Side-chain choices for a nanobody against a Paraburkholderia SRPBCC family protein

This site on an SRPBCC family protein from Paraburkholderia poses a mixed chemical problem. Hydrophobic side chains from strands and a helix lie close to an aspartate, a threonine and exposed backbone groups. A binder has to cover the greasy surface while compensating the polar groups for the water it displaces.

Target sequence: MATVYRDISVEAAAEDVWAALRDPANVAQVFAGVLTEARMENDVRWVTFADGTVIEERVIGVDDAHMRLAYTVGGGRFEHHHATLQVMQDSPQRCRVVWISDFKPDERIQMAEPLTDAGCAALKRNLARR

Starting nanobody (VHH): EVQLVESGGGLVQPGGSLRLSCAASGFDYVVYRMSWVRQAPGKGLEWVAVIDIWEIDIDYVDSVKGRFTISRDNAKKSLYLQMNSLRAEDTAVYYCARQILEVRGRTVDSIAVRGQGTLVTVSS

Here is the predicted structure of the unmutated complex.
Amino acid sequence: MATVYRDISVEAAAEDVWAALRDPANVAQVFAGVLTEARMENDVRWVTFADGTVIEERVIGVDDAHMRLAYTVGGGRFEHHHATLQVMQDSPQRCRVVWISDFKPDERIQMAEPLTDAGCAALKRNLARR
Amino acid sequence: EVQLVESGGGLVQPGGSLRLSCAASGFDYVVYRMSWVRQAPGKGLEWVAVIDIWEIDIDYVDSVKGRFTISRDNAKKSLYLQMNSLRAEDTAVYYCARQILEVRGRTVDSIAVRGQGTLVTVSS
Repeated sequence: MATVYRDISVEAAAEDVWAALRDPANVAQVFAGVLTEARMENDVRWVTFADGTVIEERVIGVDDAHMRLAYTVGGGRFEHHHATLQVMQDSPQRCRVVWISDFKPDERIQMAEPLTDAGCAALKRNLARR
Repeated sequence: EVQLVESGGGLVQPGGSLRLSCAASGFDYVVYRMSWVRQAPGKGLEWVAVIDIWEIDIDYVDSVKGRFTISRDNAKKSLYLQMNSLRAEDTAVYYCARQILEVRGRTVDSIAVRGQGTLVTVSS
């Protein structure tokens, strides 16, 4: 199993960041610059990357008590994939987003890690308080 | 400033092999679909190959299928073209190209930015 683990600081209140993240259909706004649009039907969303690639993701759960969203990338992109985004309060006006992705085959980390870094930068930029 | 710098071209005999490289800088490389295009002497640009950011939507112009392999290294911001079983008709200037966003085209019309090129000559 390969893991991409990121813990990023966001200059915004945890509740504001979670409000943006907890709506799975809002993903293209959260990751604007990397994603351009998203469509959601039931628990599945199709996210469009800036290069036109469409990726199917199934939302596994939204846990308000822990400010945690879990999802899996489908469509045969991985043998197995599970990811979570969790908001952790740091101060009244700053939080952290912990993004953990576990997957097989392990070699997919070469593709996944730089994409996750781009996603982290986009999330931090887009959700920062004005 | 967006830069794409190709290398690895040269003179090679028919049936030979070359590996082209492209170093990208000045933009967020991992979010762009990348292509190789070529221009034979006295001809227009021809799309050769494309690779998406997930490295799963890969395609080639029919004349190079089975002989050429496109690849990318997102960490090094690099694009490659392994060219095997080269033929005289593969003689061209080869360009590394960044695709227009939100377009999955397999044509030269989908190219937003390209480098200066590297010359490949296949000749006895």

All structures and outcomes here were computed rather than measured, so treat them as plausible but untested predictions. Numbering is sequential along each chain and follows no antibody scheme. Every replacement was made in the binder, and each design was compared with its parent, the best design up to that point.

The binder with Leu101 to Ala, in CDR3, was predicted to underperform the parent. Leucine had rested against the target's loop residue Ala50. Shortening it may have cost that packing, but the variant had no reliable pose in which to check. Leu101 stayed.

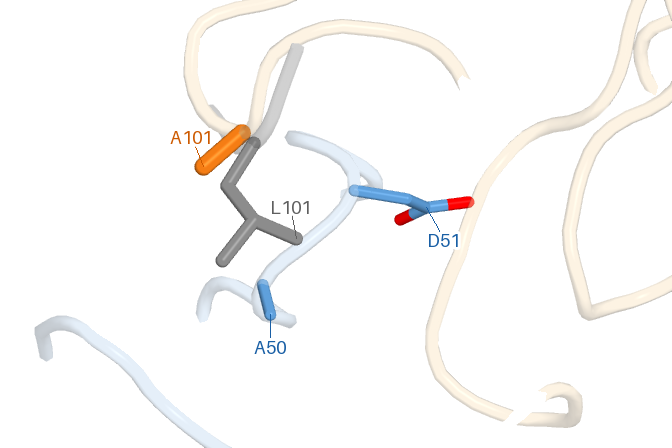
Leu101 to Ala near target Ala50 and Asp51, with the old side chain in gray, the new one in orange and target residues in blue. Only one of the repeated predictions is pictured each time, with dashes for its possible hydrogen bonds; the description keeps to bonds found in a majority of the models.

With Ile53 to Asn, in CDR2, the binder was expected to bind far less tightly. Isoleucine had touched target Phe49, Asp51 and Leu115, and its backbone had hydrogen-bonded to Asp51. The variant could not be placed with confidence, but a polar amide probably suited the Phe49 and Leu115 surface poorly. Ile53 was kept.

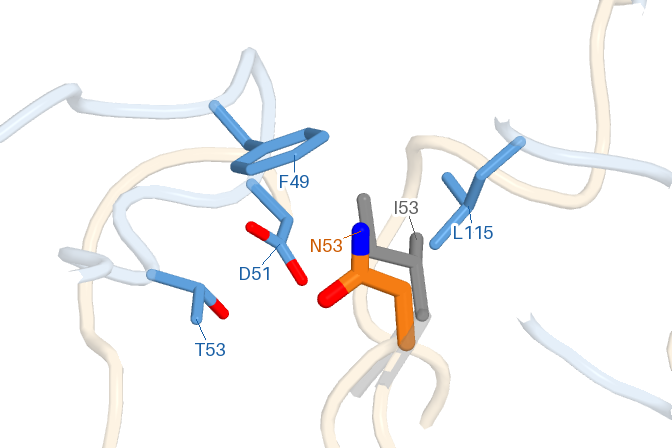
Ile53 to Asn among target Phe49, Asp51, Thr53 and Leu115.

Next to the parent, the Asp52 to Met variant was predicted to bind far worse. This CDR2 aspartate had sat near target Asp51, a like charge, while hydrogen-bonding to target Thr53. No dependable pose emerged, though the result suggested that the hydrogen bond was worth more than relief from repulsion. The parent stood.

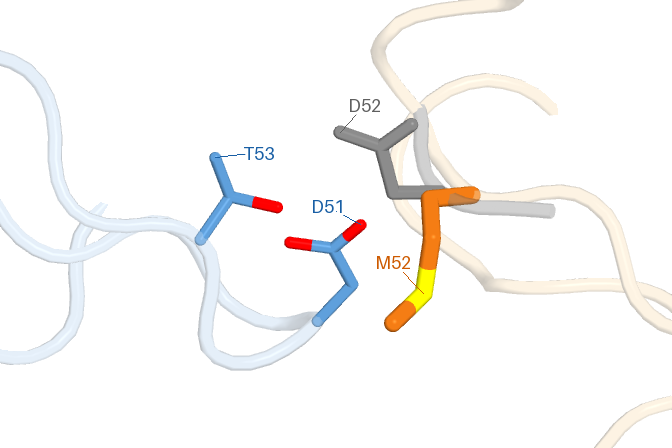
Asp52 to Met beside target Asp51 and Thr53.

Ile53 to Phe, set against the parent, gave far weaker predicted binding and was dropped. Phenylalanine is hydrophobic too, so greasiness alone seemed insufficient beside target Phe49 and Leu115. The rigid ring may have been too bulky, although the pose was too uncertain to show this.

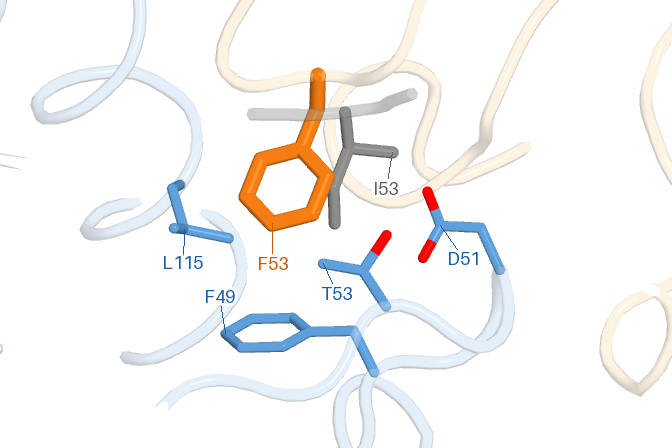
Ile53 to Phe among target Phe49, Asp51, Thr53 and Leu115.

The binder with Asp52 to Glu was predicted to fall far short of the parent. Glutamate kept the charge but added a methylene, which could have carried the carboxylate past its hydrogen-bond partner, target Thr53. There was no trustworthy structure to confirm it, and Asp52 remained.

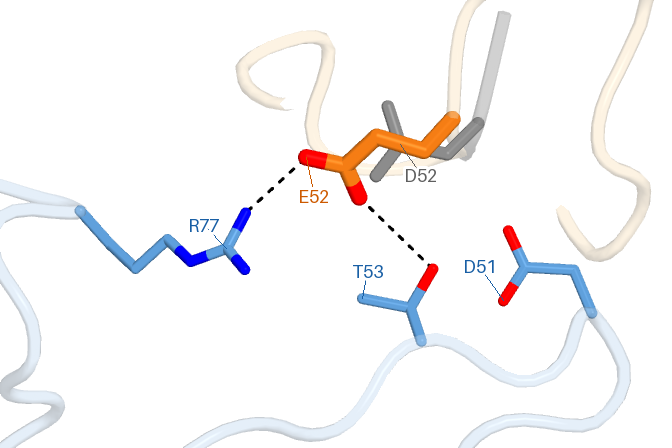
Asp52 to Glu with target Asp51, Thr53 and Arg77.

With Arg33 to Lys in CDR1 and Glu102 to Ser in CDR3, the binder was expected to bind far less tightly. Arginine had lain against target Asp51, formed a salt bridge with it, and hydrogen-bonded to its backbone and to target Thr53. Glu102 had touched target Thr36 and made a backbone-to-backbone hydrogen bond with target Ala50. Lysine cannot reproduce arginine's spread of donors, but with paired replacements and no settled pose, neither could be singled out. Both were discarded.

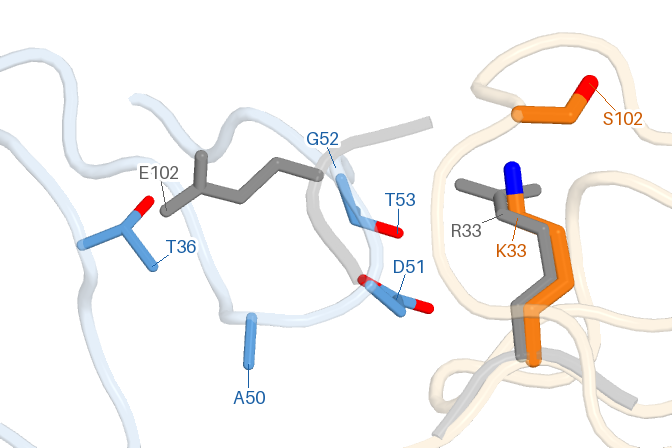
Arg33 to Lys and Glu102 to Ser with target Thr36, Ala50, Asp51, Gly52 and Thr53.

Compared with the parent, the Arg104 to Tyr variant was predicted to bind far worse. This CDR3 arginine had lain against target Gly52. That modest contact did not explain so large a loss, and the variant's placement was uncertain. Arg104 stayed.

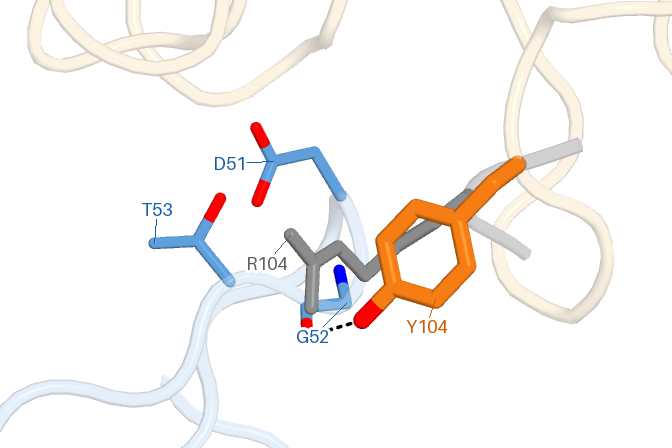
Arg104 to Tyr beside target Asp51, Gly52 and Thr53.

Arg33 to Thr came out far weaker than the parent in computed binding and was rejected. It yielded no reliable complex, but threonine is short and uncharged, and presumably could not replace arginine's bonds to target Asp51 and Thr53.

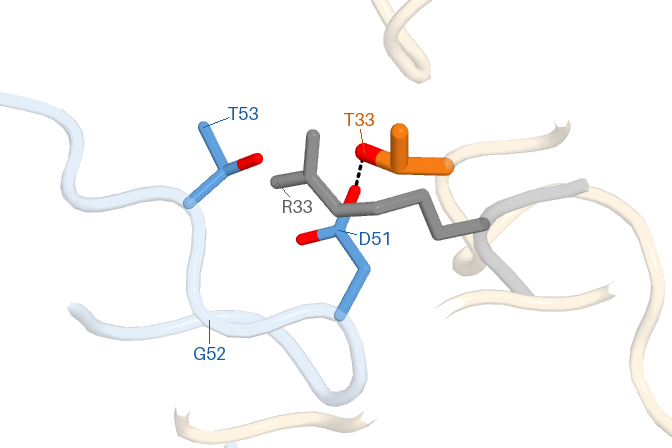
Arg33 to Thr beside target Asp51, Gly52 and Thr53.

The binder with Ile53 to Val and Glu102 to Gly was predicted to outbind the parent by a wide margin. Valine kept the backbone hydrogen bond to target Asp51 and the packing against Asp51 and Leu115, but no longer reached Phe49. Glycine gave up target Thr36 while preserving the backbone bond to Ala50. The binder's Arg33 also lost its salt bridge. These losses did not explain the gain, and neither replacement was tested alone. The pair was carried forward as the new parent.

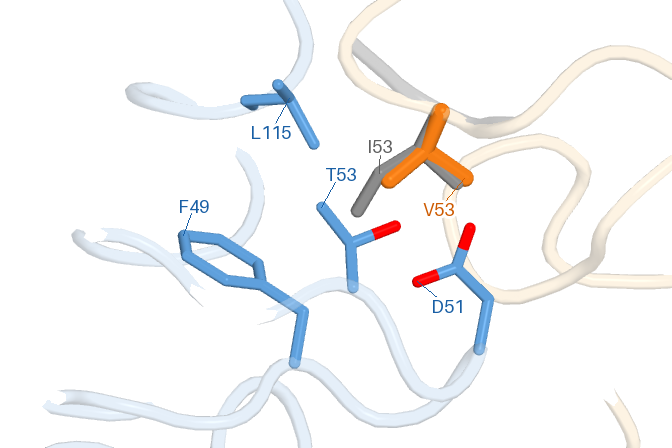
Ile53 to Val among target Phe49, Asp51, Thr53 and Leu115.

With Val31 to Leu, in CDR1, the binder was expected to bind more tightly. In this parent, Val31 had offered only a backbone-to-backbone hydrogen bond with target Asp51. Leucine retained it and also packed against the target's loop residues Val34 and Ala50, so its longer reach probably buried more nonpolar surface. This design became the parent.

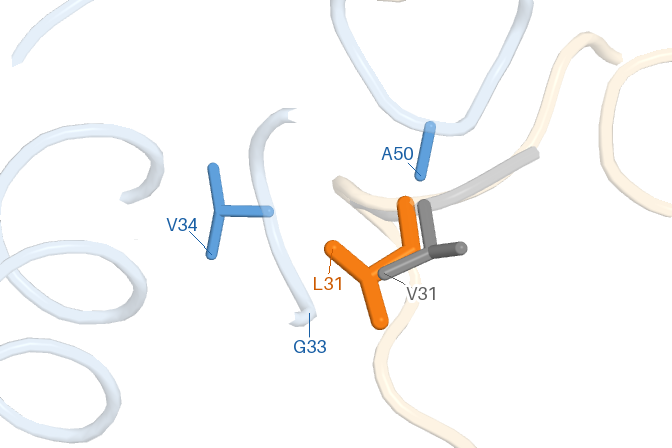
Val31 to Leu near target Gly33, Val34 and Ala50.

Next to that parent, the Val53 to Lys variant was predicted to bind far worse. Valine had fitted against target Asp51 and Leu115. Lysine gave no credible pose, and any attraction to Asp51 may have been outweighed by putting a long, charged chain in a largely nonpolar space. Val53 was retained.

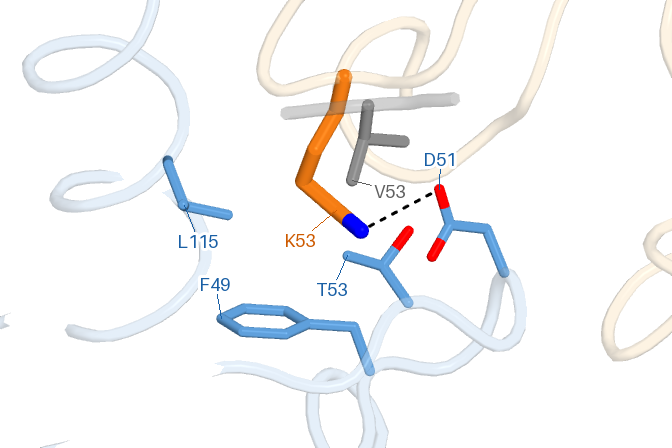
Val53 to Lys among target Phe49, Asp51, Thr53 and Leu115.

Trp54 to Met, in CDR2, gave weaker predicted binding than the parent. Tryptophan had spanned target Phe49, Thr53, Ile55, Val73, Phe78, Met111 and Leu115, with a backbone hydrogen bond to Arg108. Methionine kept much of this but lost Val73, Phe78 and the Arg108 bond. Elsewhere in the binder, Arg33 regained its salt bridge and Val53 reached target Phe49, while Leu31 lost its backbone bond. The slimmer side chain probably filled the hydrophobic patch less completely, and Trp54 stayed.

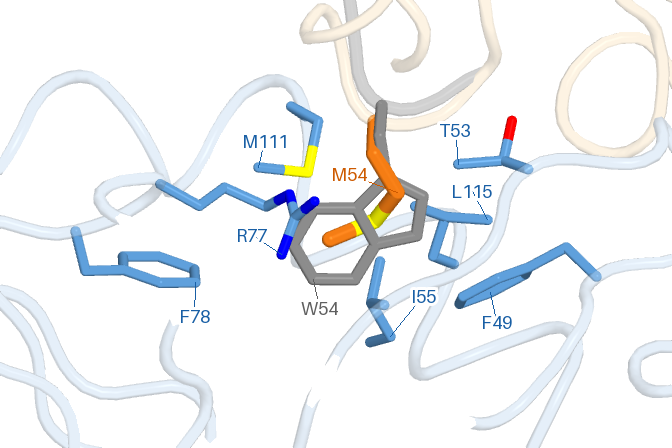
Trp54 to Met with target Phe49, Thr53, Ile55, Arg77, Phe78, Met111 and Leu115.

The binder with Val30 to Ile and Trp54 to Ala was predicted to underperform the parent badly. Val30, in CDR1, had rested on the target helix at Pro114 and Leu115. Removing the indole was the likelier cause, but the variant could not be placed reliably and neither replacement was isolated. Neither was kept.

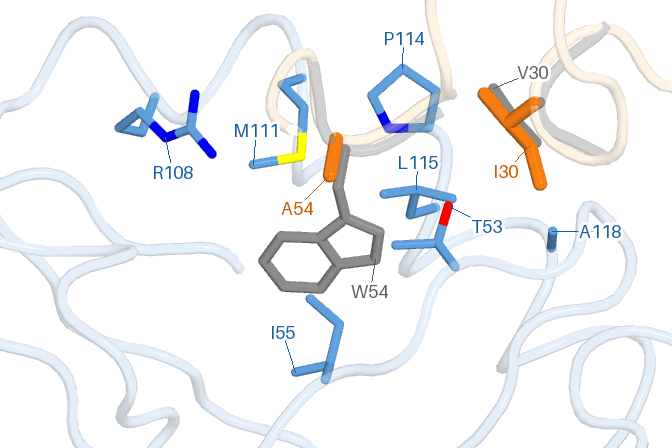
Val30 to Ile and Trp54 to Ala, laid onto the parent's pose, with target Thr53, Ile55, Arg108, Met111, Pro114, Leu115 and Ala118.

With Asp52 to Met in the current parent, the binder was expected to bind far less tightly. As before, no convincing pose emerged, and methionine was presumably a poor substitute for the carboxylate that had hydrogen-bonded to target Thr53. The parent was unchanged.

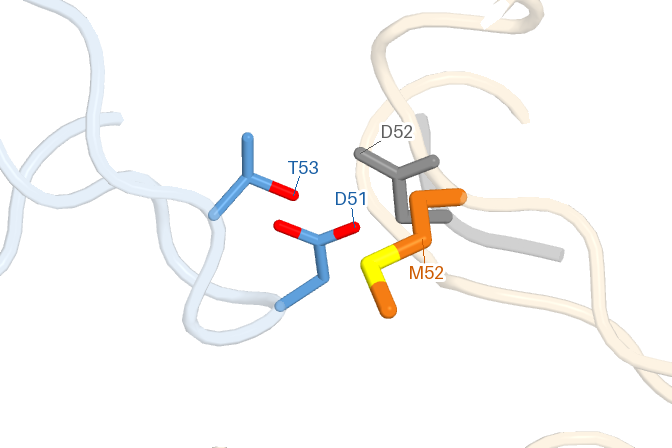
Asp52 to Met beside target Asp51 and Thr53.

Relative to the parent, the variant with Leu31 to Phe and Trp54 to Phe was predicted to bind worse. Phe31 still touched target Val34 and Ala50 and added Ala118, but lost the backbone bond to Asp51. Phe54, like methionine, missed target Val73, Phe78 and the Arg108 bond. The binder's Ala75 gained a backbone-to-backbone bond with target Gln110. The resemblance to Met54 hinted at incomplete filling, though Phe31 could also have contributed. Both were set aside.

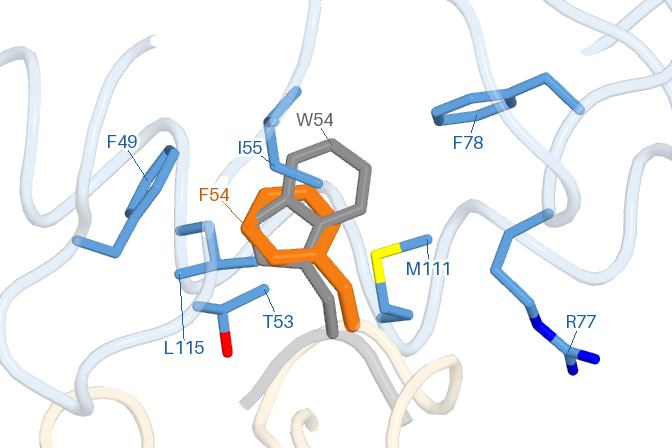
Trp54 to Phe with target Phe49, Thr53, Ile55, Arg77, Phe78, Met111 and Leu115.

Leu101 to Ala, set against the current parent, gave stronger predicted binding and was carried forward. Leucine had packed against target Ala50, whereas alanine only grazed it, so the contacts did not explain the gain. The same replacement had hurt the starting design, which suggested that its effect depended on the intervening changes at binder positions 31, 53 or 102.

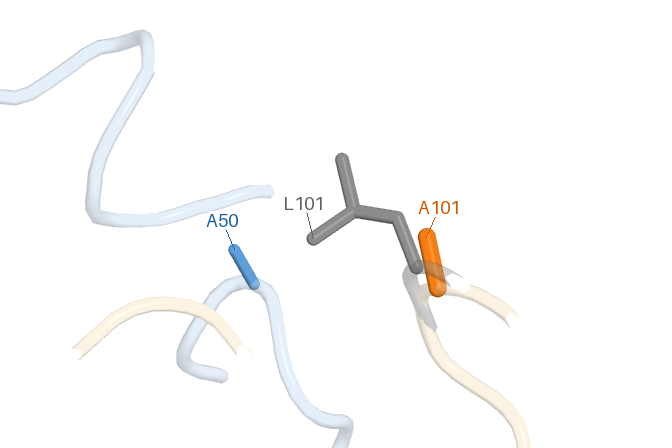
Leu101 to Ala beside target Ala50.

The binder with Asp52 to Glu was predicted to fall far below this new parent. Glutamate stayed near the like charge of target Asp51 and traded the Thr53 hydrogen bond for a salt bridge with target Arg77. The binder's Trp54 also picked up Arg77, while its Ile56 lost contact with Thr53. The new salt bridge apparently could not repay the disruption around Thr53, and Asp52 was kept.

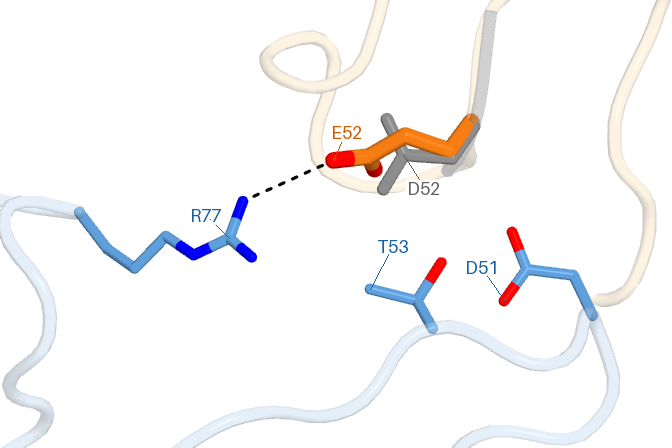
Asp52 to Glu with target Asp51, Thr53 and Arg77.

With Val53 to Tyr, the binder was expected to bind far less tightly. Tyrosine kept the backbone bond to target Asp51 and the Leu115 contact, and it both touched Met111 and hydrogen-bonded to its backbone. However, it stopped packing against Asp51, the binder's Trp54 lost target Phe78 and the Arg108 bond, and the binder's Glu55 lost Met111. The ring seemed to win its contacts at its neighbours' expense, and Val53 remained.

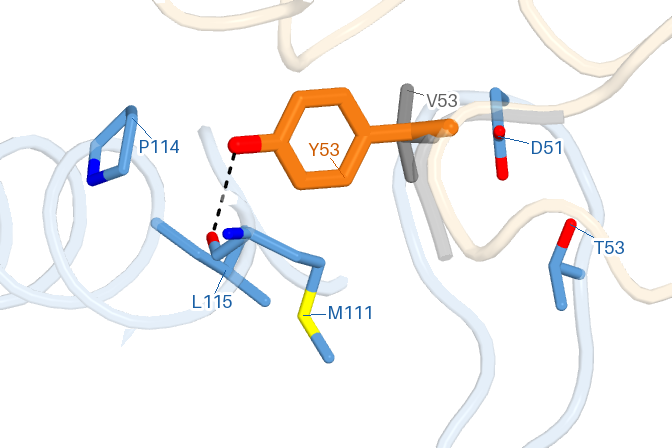
Val53 to Tyr with target Asp51, Thr53, Met111, Pro114 and Leu115.

The best design overall carried Val31 to Leu, Ile53 to Val, Leu101 to Ala and Glu102 to Gly. It was predicted to bind far better than the start, and its interface was modelled with confidence.

Final sequence: EVQLVESGGGLVQPGGSLRLSCAASGFDYVLYRMSWVRQAPGKGLEWVAVIDVWEIDIDYVDSVKGRFTISRDNAKKSLYLQMNSLRAEDTAVYYCARQIAGVRGRTVDSIAVRGQGTLVTVSS

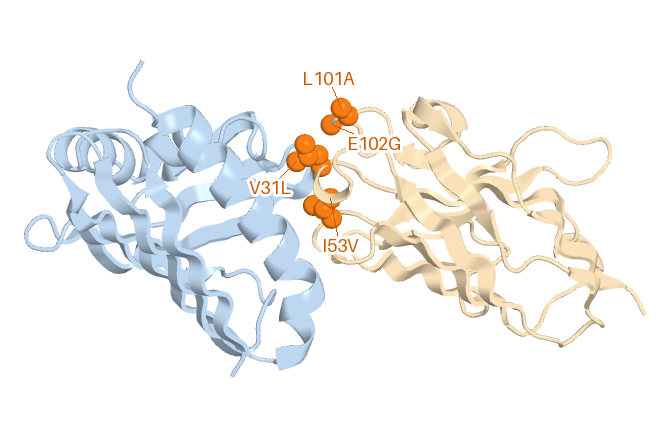
The whole final complex, with the target in pale blue, the binder in pale orange and the side chains that differ from the start as orange spheres.

For this target, the predictions favored an interface centred on the binder's CDR2. They preferred tryptophan at 54 to span the hydrophobic patch out to target Val73 and Phe78, a compact aliphatic residue at 53 against target Leu115, and aspartate at 52 to meet target Thr53 despite the nearby like charge. In CDR1 they favored leucine at 31 against target Val34 and Ala50, and arginine at 33 for hydrogen bonds to target Asp51 and Thr53. In CDR3 they favored keeping Arg104, along with small residues at 101 and 102, though Ala101 helped only in the later background and Gly102 was never separated from Val53.

The choices they disfavored were polar, charged or aromatic side chains at binder position 53, longer ones at 52, smaller ones at 54, threonine at 33 and tyrosine at 104. They also argued against gaining a salt bridge or hydrogen bond at the cost of the fit around the binder's Asp52 and Trp54.